The binder covers a surface of the DUF1848 domain-containing protein from Aminivibrio that is made mostly of loops and is rich in arginine, with asparagine, proline and tyrosine side chains in between. The starting design is an acidic, helical minibinder of 94 residues. All structures and effects on binding described here are inferred by computation, and none has been observed.

Target sequence: MIVSASRRTDIPAFYAPWLERRLEDGFVLVRNPRNPAQVRRISLAPDDVDCFVFWTKDARPLSGLLDRLDGAGYPYYFQWTVTPYGSGLEPGIAPKEEILAAFRALAGRLGSHRVVWRYDPVIVSEQYPAERHREEFSRMCRFLEGSTERCVLSFVDIYRKNRGRGFREASPEIMHGLVRSFAGSAAGRGISLHTCCEAEDFGGEGIPRGACVDRTLAERIAGHPLDAGKDRNQRPLCGCAASADIGAYDTCPAGCLYCYAVRDLRTAEANRARHDPDSPFLVP

Starting design: MDFIEFIVENPDDLEAIEEYFKKIFLEFLEERGEDEDVEEFVEYFMEFIEYFLENNPDPNDFYWSFDEKSDQDHNPDKDEILSEFFQFVMRLAQ

Co-folded model of the target and the binder:
Amino acid sequence: MIVSASRRTDIPAFYAPWLERRLEDGFVLVRNPRNPAQVRRISLAPDDVDCFVFWTKDARPLSGLLDRLDGAGYPYYFQWTVTPYGSGLEPGIAPKEEILAAFRALAGRLGSHRVVWRYDPVIVSEQYPAERHREEFSRMCRFLEGSTERCVLSFVDIYRKNRGRGFREASPEIMHGLVRSFAGSAAGRGISLHTCCEAEDFGGEGIPRGACVDRTLAERIAGHPLDAGKDRNQRPLCGCAASADIGAYDTCPAGCLYCYAVRDLRTAEANRARHDPDSPFLVP
Amino acid sequence: MDFIEFIVENPDDLEAIEEYFKKIFLEFLEERGEDEDVEEFVEYFMEFIEYFLENNPDPNDFYWSFDEKSDQDHNPDKDEILSEFFQFVMRLAQ
Repeated sequence: MIVSASRRTDIPAFYAPWLERRLEDGFVLVRNPRNPAQVRRISLAPDDVDCFVFWTKDARPLSGLLDRLDGAGYPYYFQWTVTPYGSGLEPGIAPKEEILAAFRALAGRLGSHRVVWRYDPVIVSEQYPAERHREEFSRMCRFLEGSTERCVLSFVDIYRKNRGRGFREASPEIMHGLVRSFAGSAAGRGISLHTCCEAEDFGGEGIPRGACVDRTLAERIAGHPLDAGKDRNQRPLCGCAASADIGAYDTCPAGCLYCYAVRDLRTAEANRARHDPDSPFLVP
Repeated sequence: MDFIEFIVENPDDLEAIEEYFKKIFLEFLEERGEDEDVEEFVEYFMEFIEYFLENNPDPNDFYWSFDEKSDQDHNPDKDEILSEFFQFVMRLAQ
């Protein structure tokens, strides 16, 4: 099974001690977010985990666990989000110079194919106009050359949680202009661009739709085919492989204003107060 | 009648499933005092139902299958409303 940790909360940045305990115990308990009475036990035994996919804005707190993962034979890779946004949009995230240096260090350890860069979401605003995105993306491409082979792009969607925060969807014209500029910045640097779950088609700019949970990459890292007959065969509309996500909604302390996984900061604070690093549940 | 059991017991009658969903979703919207685009939610829900029914449907996996599809589709506004609707359905079953 591919195990995501996590699209719902930044486990590497904020819950590394909990994950360590889960690996020691060899399992995690997950409540269904739509029916909390339903609990699923997910085995974390090395033979049961085909690959971990780590989702994070800062992998440094997980660094001390990587030797244990390697020693136990766990395949894994990182989906690492690096955006140009400062504390106004990402108050719980370290300064970008530190994050970029940490990204490079991890890629130096694991190889550039095992740290996927996410420039996600792209938010076009007065503070972050298209020109600023072009400059910041180009600068990040220069810093991350040799440290990643892939950048996944996504544009912000307007939904109820973020509607009153000054976000707006970029026009198709603005999106295509940015994607062309980003493609130019990545060209010749060994960084391929992809989108994931985007309605707008960027095939004309040479940007294919990719997979957020990439089965092919997971098989490459594991060194063997994964069980295709039990992959639920129902490939997602975004091309993602099926995975078991071990996180919980409304638990991430990062405070990103655009986050879809934290509905209410007070609920997230209450859930974090209930967190017990020794519990098989992220929130007991 | 249990809504999830009706779906599993009538996998070939998509029209009956759609009609049942629409009926109880309208009741949910009335209780909630909301003005949603019912036809848009019918389409969204029926996409999930087709996904669920194609994968050896088991009533015990219904909410897990929705969670799986929701993670793939990334539609937080509709998923939030359908999650509240499922809480309403669970209350009806008590």

The binder meets the target chiefly through helices 4 and 5. Each variant is compared with the parent, the best design up to that point. Substituted residues always belong to the binder.

Variant 1 has phenylalanine in place of Glu68, which forms a salt bridge from helix 4 to target Arg232, and aspartate in place of Glu80, which grazes target Arg263 from helix 5. It ranks far lower, and no reliable bound arrangement emerges. Removing a charge pair and exposing an aromatic ring may both be costly, but the two substitutions cannot be separated.

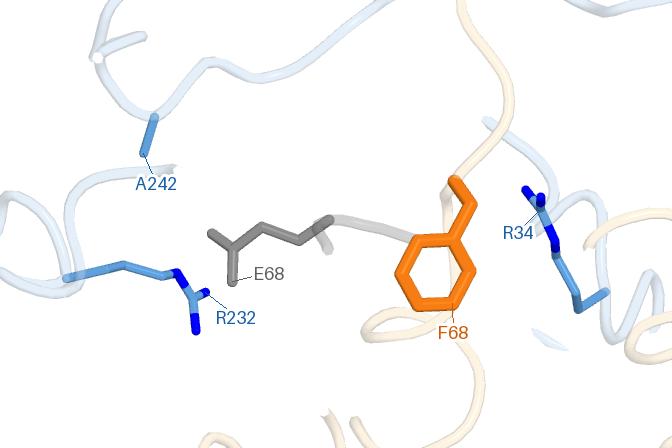
Phe68 (new side chain, orange) and Glu68 (old, gray) near target Arg34, Arg232 and Ala242 (blue), with the variant overlaid on the parent's pose. Throughout, dashed lines are the polar contacts of just the one model drawn; the text counts only contacts that most of the models share.

Variant 2 puts glutamine in place of Asn55, a loop residue brushing target Arg232; arginine in place of Gln72, which rests on target Pro236; and isoleucine in place of Met90, which lies against target Asn35. It comes out ahead in the prediction, and all three substitutions pass into the new parent. Arg72 hydrogen-bonds to the backbone of target Lys230, Ile90 keeps the Asn35 contact, and Gln55 skims target Asn233. Binder Asp73 also gains a salt bridge to target Arg235, so the benefit may be spread across this region. The Glu68 salt bridge disappears, suggesting that it is dispensable.

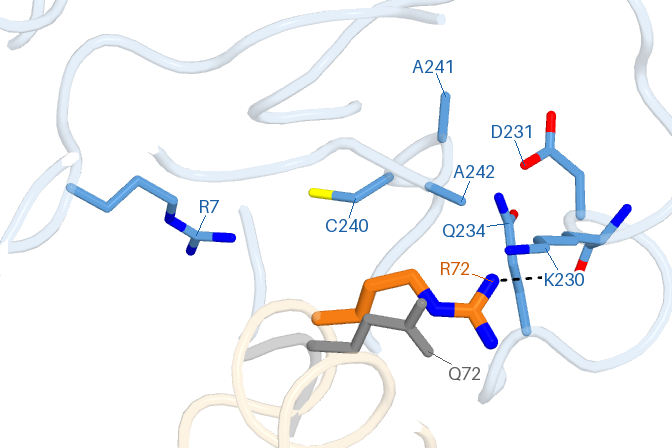
Arginine in place of Gln72, with target residues including Lys230, Asp231 and Gln234.

Variant 3 alters helix 4, with phenylalanine in place of Trp64 and tyrosine in place of Phe66. Trp64 lies against target Asn32, Gln38, Val39 and Arg40 and hydrogen-bonds to Gln38, while Phe66 leans on target Arg34. The predicted loss is large, leaving no dependable model of the complex. Phenylalanine has neither the breadth of tryptophan nor its ring NH, a plausible cause, although the added hydroxyl at position 66 could contribute.

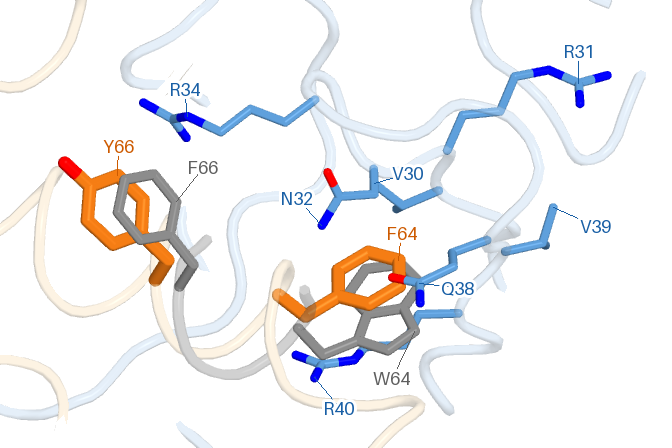
Phe64 and Tyr66 in place of Trp64 and Phe66, beside target Asn32, Arg34 and Gln38 to Arg40.

In variant 4, proline stands in place of Glu47, arginine in place of Glu54, and glycine in place of Asp79. The two glutamates, both in helix 3, form a salt bridge to target Arg235 and a hydrogen bond to target Asn233, respectively, and Asp79 just reaches target Arg34. The variant ranks lower. Pro47 only grazes target Leu237, the other two new residues make no lasting contact, and binder Asp73 loses its salt bridge. Shedding negative charge near a basic surface probably hurts, and proline and glycine may also destabilize their helices.

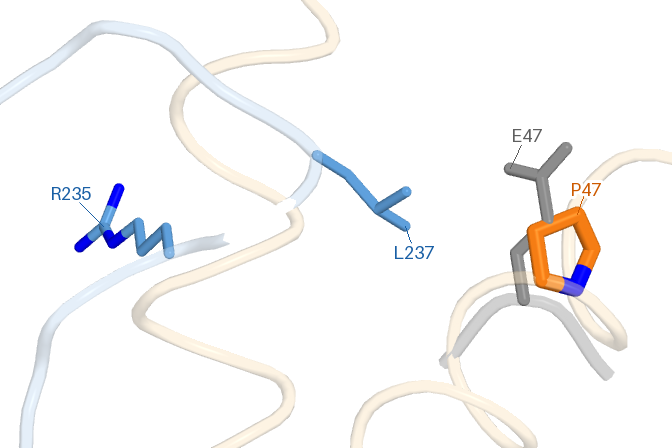
Proline in place of Glu47, near target Arg235 and Leu237.

Variant 5 carries threonine in place of Glu54, glutamine in place of Phe86, and isoleucine in place of Gln87. Glu54 hydrogen-bonds to target Asn233, while in helix 5 Phe86 rests against target Arg34 and Gln87 hydrogen-bonds to its backbone. This design falls far behind in the prediction and cannot be placed on the target with confidence. Neither threonine's short reach nor isoleucine's hydrocarbon side chain suits the original hydrogen bonds, and the aromatic cover for Arg34 is reduced, so several causes are possible.

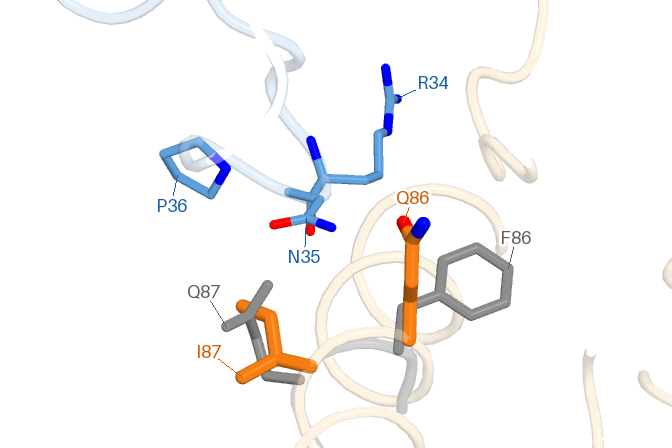
Gln86 and Ile87 near target Arg34, Asn35 and Pro36, with the variant overlaid on the parent's pose.

Variant 6 combines phenylalanine in place of Trp64, the residue spanning target Asn32 and Gln38 to Arg40, with glutamine in place of Asp79, at the edge of target Arg34. It ranks far lower, with no trustworthy binding mode. Phe64 is shared with variant 3, and Asp79 makes little contact, so the missing tryptophan is the likelier cause, though it is not tested alone.

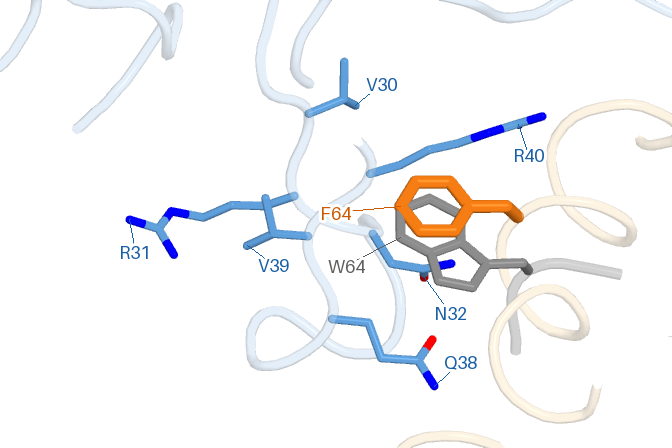
Phenylalanine in place of Trp64, with target Asn32, Gln38, Val39 and Arg40.

Variant 7 has leucine in place of Tyr63 and asparagine in place of Trp64. Tyr63 lies along target Asn35 and Gln38 and makes a backbone hydrogen bond to Asn32, next to the patch that Trp64 covers. The result is a large predicted loss and an unresolved pose. Asparagine can donate a hydrogen bond, but these smaller side chains presumably cannot replace the surface of two aromatic residues.

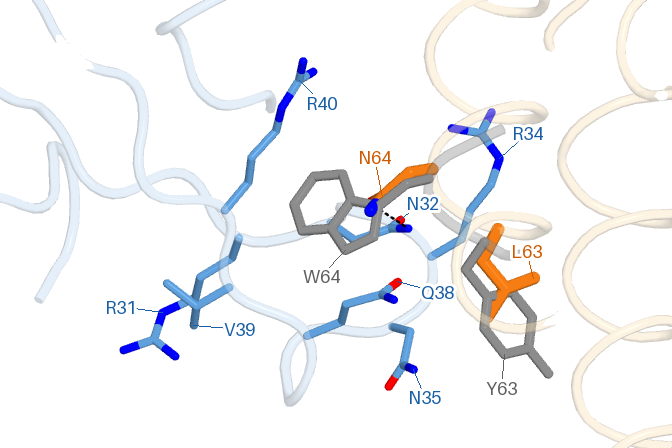
Leu63 and Asn64 in place of Tyr63 and Trp64, near target Asn32, Asn35 and Gln38 to Arg40.

Variant 8 introduces arginine in place of Tyr44, which lightly touches target Arg235, and phenylalanine in place of Lys69, whose positive charge sits near the same arginine. It ranks about level with the parent, which is retained. Phe69 lies against Arg235, but Arg44 brings a new positive charge close to it. One repulsion may simply have been traded for another.

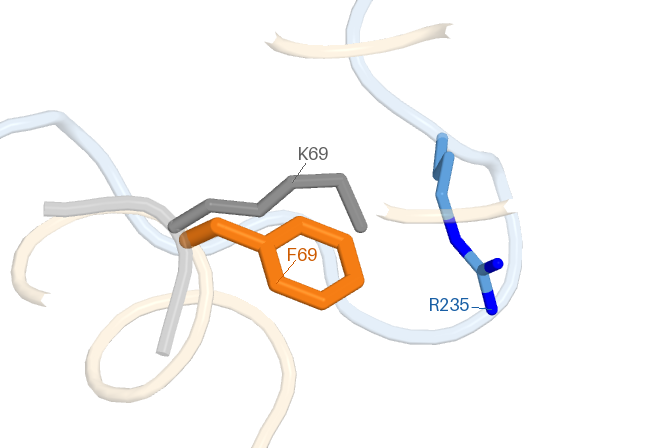
Phenylalanine in place of Lys69, beside target Arg235.

In variant 9, proline is in place of His74, a loop residue resting on target Tyr260, and threonine is in place of Ser83, which hydrogen-bonds from helix 5 to target Arg34. The variant ranks higher and becomes the parent. Thr83 keeps the hydrogen bond and adds close packing against Arg34, which binder Tyr63 now touches too. Pro74 has no persistent contact in this model, and the Asp73 salt bridge is lost. A snugger fit around Arg34, a stiffer loop, or both could account for the gain.

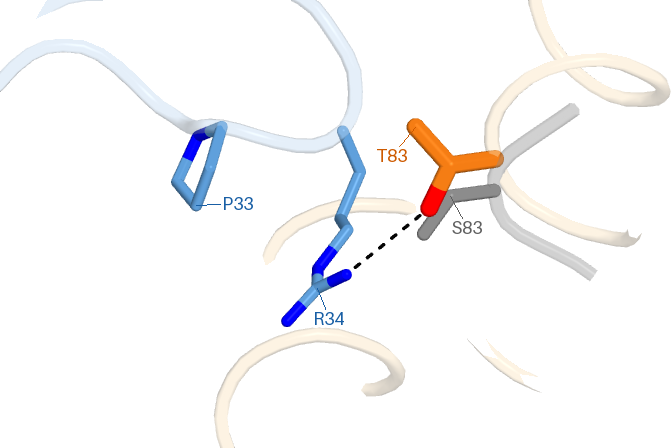
Threonine in place of Ser83, with target Pro33 and Arg34.

Variant 10 places aspartate in place of Glu36, a loop residue now salt-bridged to target Arg160, and threonine in place of Ser70, which hydrogen-bonds from helix 4 to target Arg34. It comes out behind in the prediction. Asp36 loses its partner, probably because it is a methylene shorter. Thr70 preserves the hydrogen bond, but binder Tyr63 leaves Arg34 as Phe86 meets it, so crowding by the added methyl is also possible.

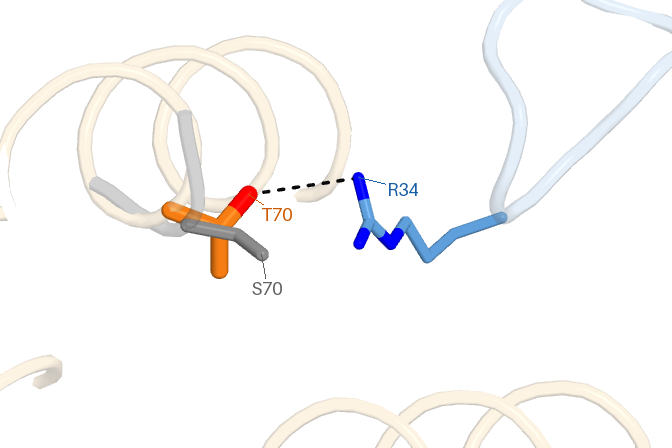
Threonine in place of Ser70, beside target Arg34.

Variant 11 changes helix 5, with glycine in place of Asp77 and valine in place of Asp79. Asp77 lies against target Tyr159 and Arg160 and hydrogen-bonds to the Arg160 backbone, whereas Asp79 only skims target Arg34. A predicted loss follows, and the binder settles in a different position. Gly77 scarcely reaches Tyr159, Val79 stays marginal, and binder Glu36 loses its salt bridge to Arg160. Asp77 plausibly helps to secure this end of the interface.

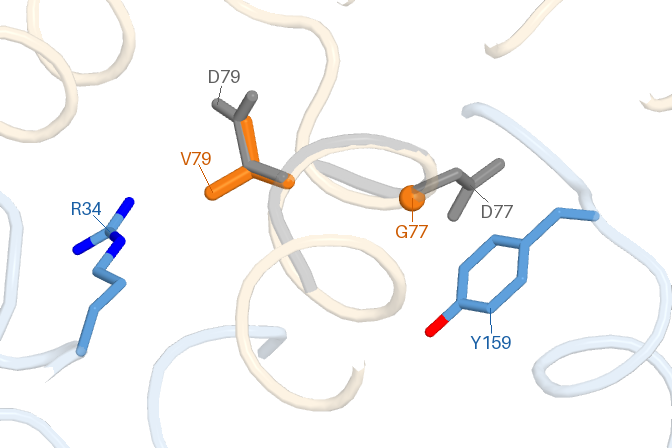
Gly77 and Val79 near target Tyr159 and Arg34, with the parent overlaid on the variant's pose.

Variant 12 has arginine in place of Glu36, the partner of target Arg160, and asparagine in place of Arg72, which by now makes only glancing contacts, including target Arg7, Cys197 and Gln234. It ranks far lower. The binder moves, Arg36 finds no stable partner, Asn72 merely brushes Cys197, and binder Asp77 loses its hold on Arg160. Reversing the charge opposite Arg160 may be harsher than shortening the acid, although position 72 could share responsibility.

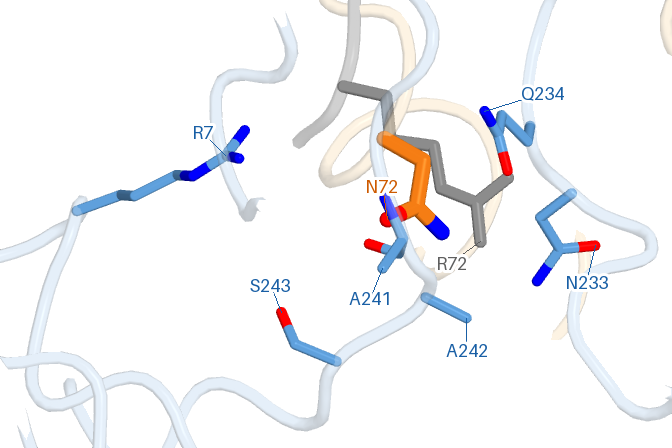
Asparagine in place of Arg72, with target residues including Arg7, Gln234 and Ala242.

Variant 13 contains histidine in place of Gln55, which skims target Asn233, and tryptophan in place of Asp71. From helix 4, Asp71 forms a salt bridge to target Arg8 and a backbone hydrogen bond to Arg7, though it also sits near target Asp245. The prediction puts this variant far behind. His55 grazes target Arg235, while Trp71 keeps the backbone bond and presses against target Arg7, Trp55, Cys212 and Val213. The binder is displaced, and its Trp64 leaves target Val39. The new packing apparently cannot repay the lost salt bridge and altered fit.

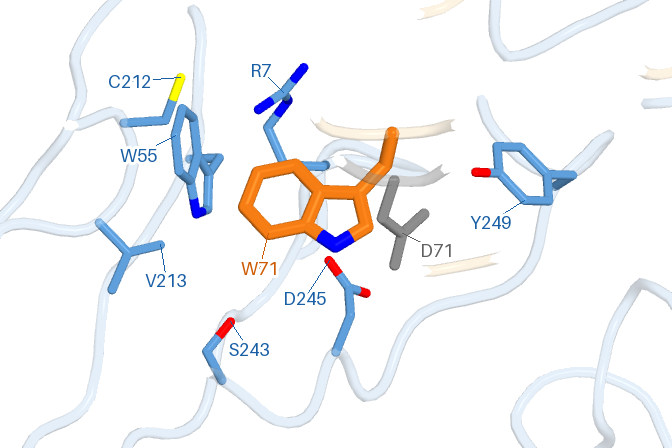
Tryptophan in place of Asp71, among target Arg7, Trp55, Cys212 and Val213.

Variant 14 brings alanine in place of Ser70, methionine in place of Arg72, and histidine in place of Gln87. Ser70 hydrogen-bonds to target Arg34, Gln87 bonds to that residue's backbone, and Arg72 makes only its light contacts. The ranking is essentially unchanged, and the parent stays. Ala70 gives up its hydrogen bond, Met72 settles against target Cys240 and Ala242, and His87 preserves the backbone bond. Either the Ser70 hydroxyl matters little or the other substitutions offset its removal.

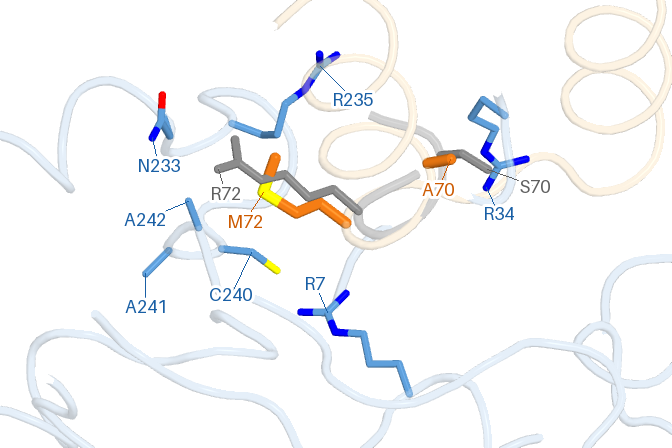
Ala70 and Met72 in place of Ser70 and Arg72, with target Arg34, Cys240 and Ala242.

Variant 15 pairs histidine in place of Gln87, the partner of the target Arg34 backbone, with tryptophan in place of Phe88, a helix 5 residue with no regular target contact. There is a predicted gain, and both substitutions are carried forward. His87 now hydrogen-bonds to the backbone of target Pro33 and rests against Pro36, and binder Asp67 fits more closely against Arg34. A ring that offers both hydrogen bonding and packing seems suited to this loop. However, His87 brings no net gain in variant 14, so Trp88, still without a steady contact, may help indirectly.

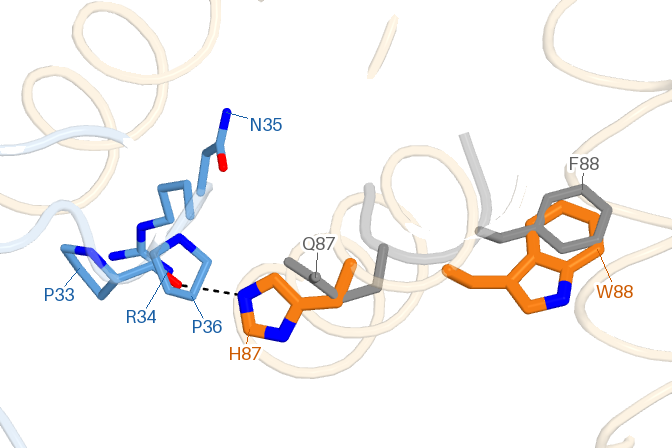
His87 and Trp88 in place of Gln87 and Phe88, with target Pro33 to Pro36.

Variant 16 has phenylalanine in place of Tyr63, which now lies against target Arg34 and Asn35, and valine in place of Pro76, which sits on target Tyr159 and Tyr260. It ranks lower. Both new residues keep those contacts, and Phe63 adds others with target Asn32 and Gln38. Elsewhere, binder Pro74 loses a contact it has acquired with Tyr260, and His87 moves from Pro36 to Arg34. The contacts do not clearly explain the loss.

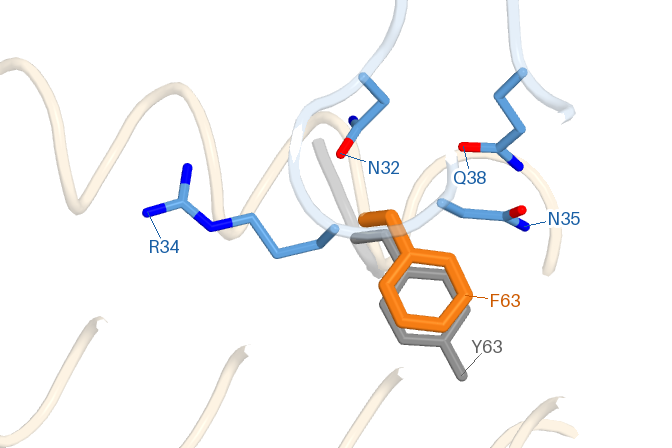
Phenylalanine in place of Tyr63, with target Asn32, Arg34, Asn35 and Gln38.

Variant 17 uses asparagine in place of Tyr63, the ring against target Arg34 and Asn35, and threonine in place of Glu68, which no longer has a consistent partner. It comes out far behind in the prediction, without a credible docked structure. Loss of the aromatic surface is the likelier reason, in keeping with variant 7, although threonine's weaker preference for helices could contribute.

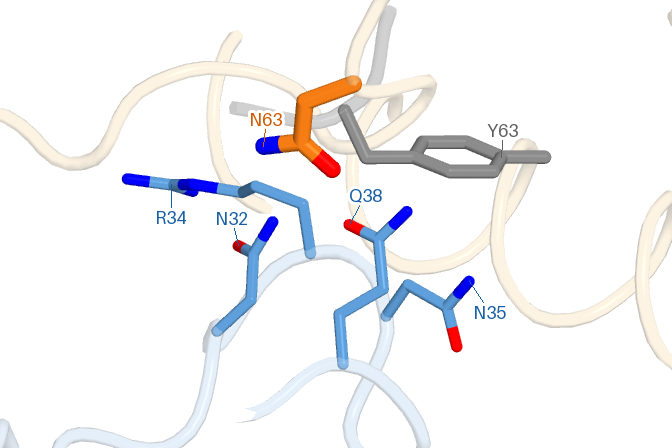
Asparagine in place of Tyr63 near target Asn32, Arg34, Asn35 and Gln38, with the variant overlaid on the parent's pose.

The best design overall is variant 15, which carries Gln55, Arg72, Pro74, Thr83, His87, Trp88 and Ile90. It ranks far higher than the starting design, and its interface is predicted with confidence.

Final design: MDFIEFIVENPDDLEAIEEYFKKIFLEFLEERGEDEDVEEFVEYFMEFIEYFLEQNPDPNDFYWSFDEKSDRDPNPDKDEILTEFFHWVIRLAQ

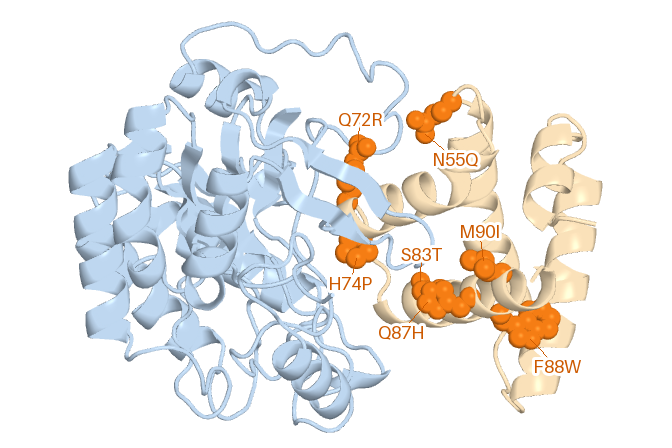
The final complex, with the target in pale blue, the binder in pale orange, and side chains that differ from the start as orange spheres.

The predictions favor a binder that encloses the target loop around Arg34, with the caveat that every variant changes several residues together. Helix 4 does best with tryptophan at 64, spanning target Asn32 and Gln38 to Arg40, and tyrosine at 63. Binder Phe66, Asp67, Ser70 and Thr83 surround Arg34 with aromatic surface, negative charge and hydroxyl groups, although the Ser70 hydroxyl may be optional. His87 and Ile90 cover the neighboring target Pro36 and Asn35.

Beyond that loop, the favored designs keep acids opposite the target's arginines: Asp67 and Asp71 at Arg8, and the longer Glu36 together with Asp77 at Arg160. They also keep Pro76 against target Tyr159 and Tyr260. Positions 44, 69 and 72 appear more tolerant. The predictions argue against shrinking the aromatic residues at 63 and 64, forcing bulk into position 71, removing the hydrogen-bonding group at 87, or shortening, deleting or reversing the acids that face Arg160.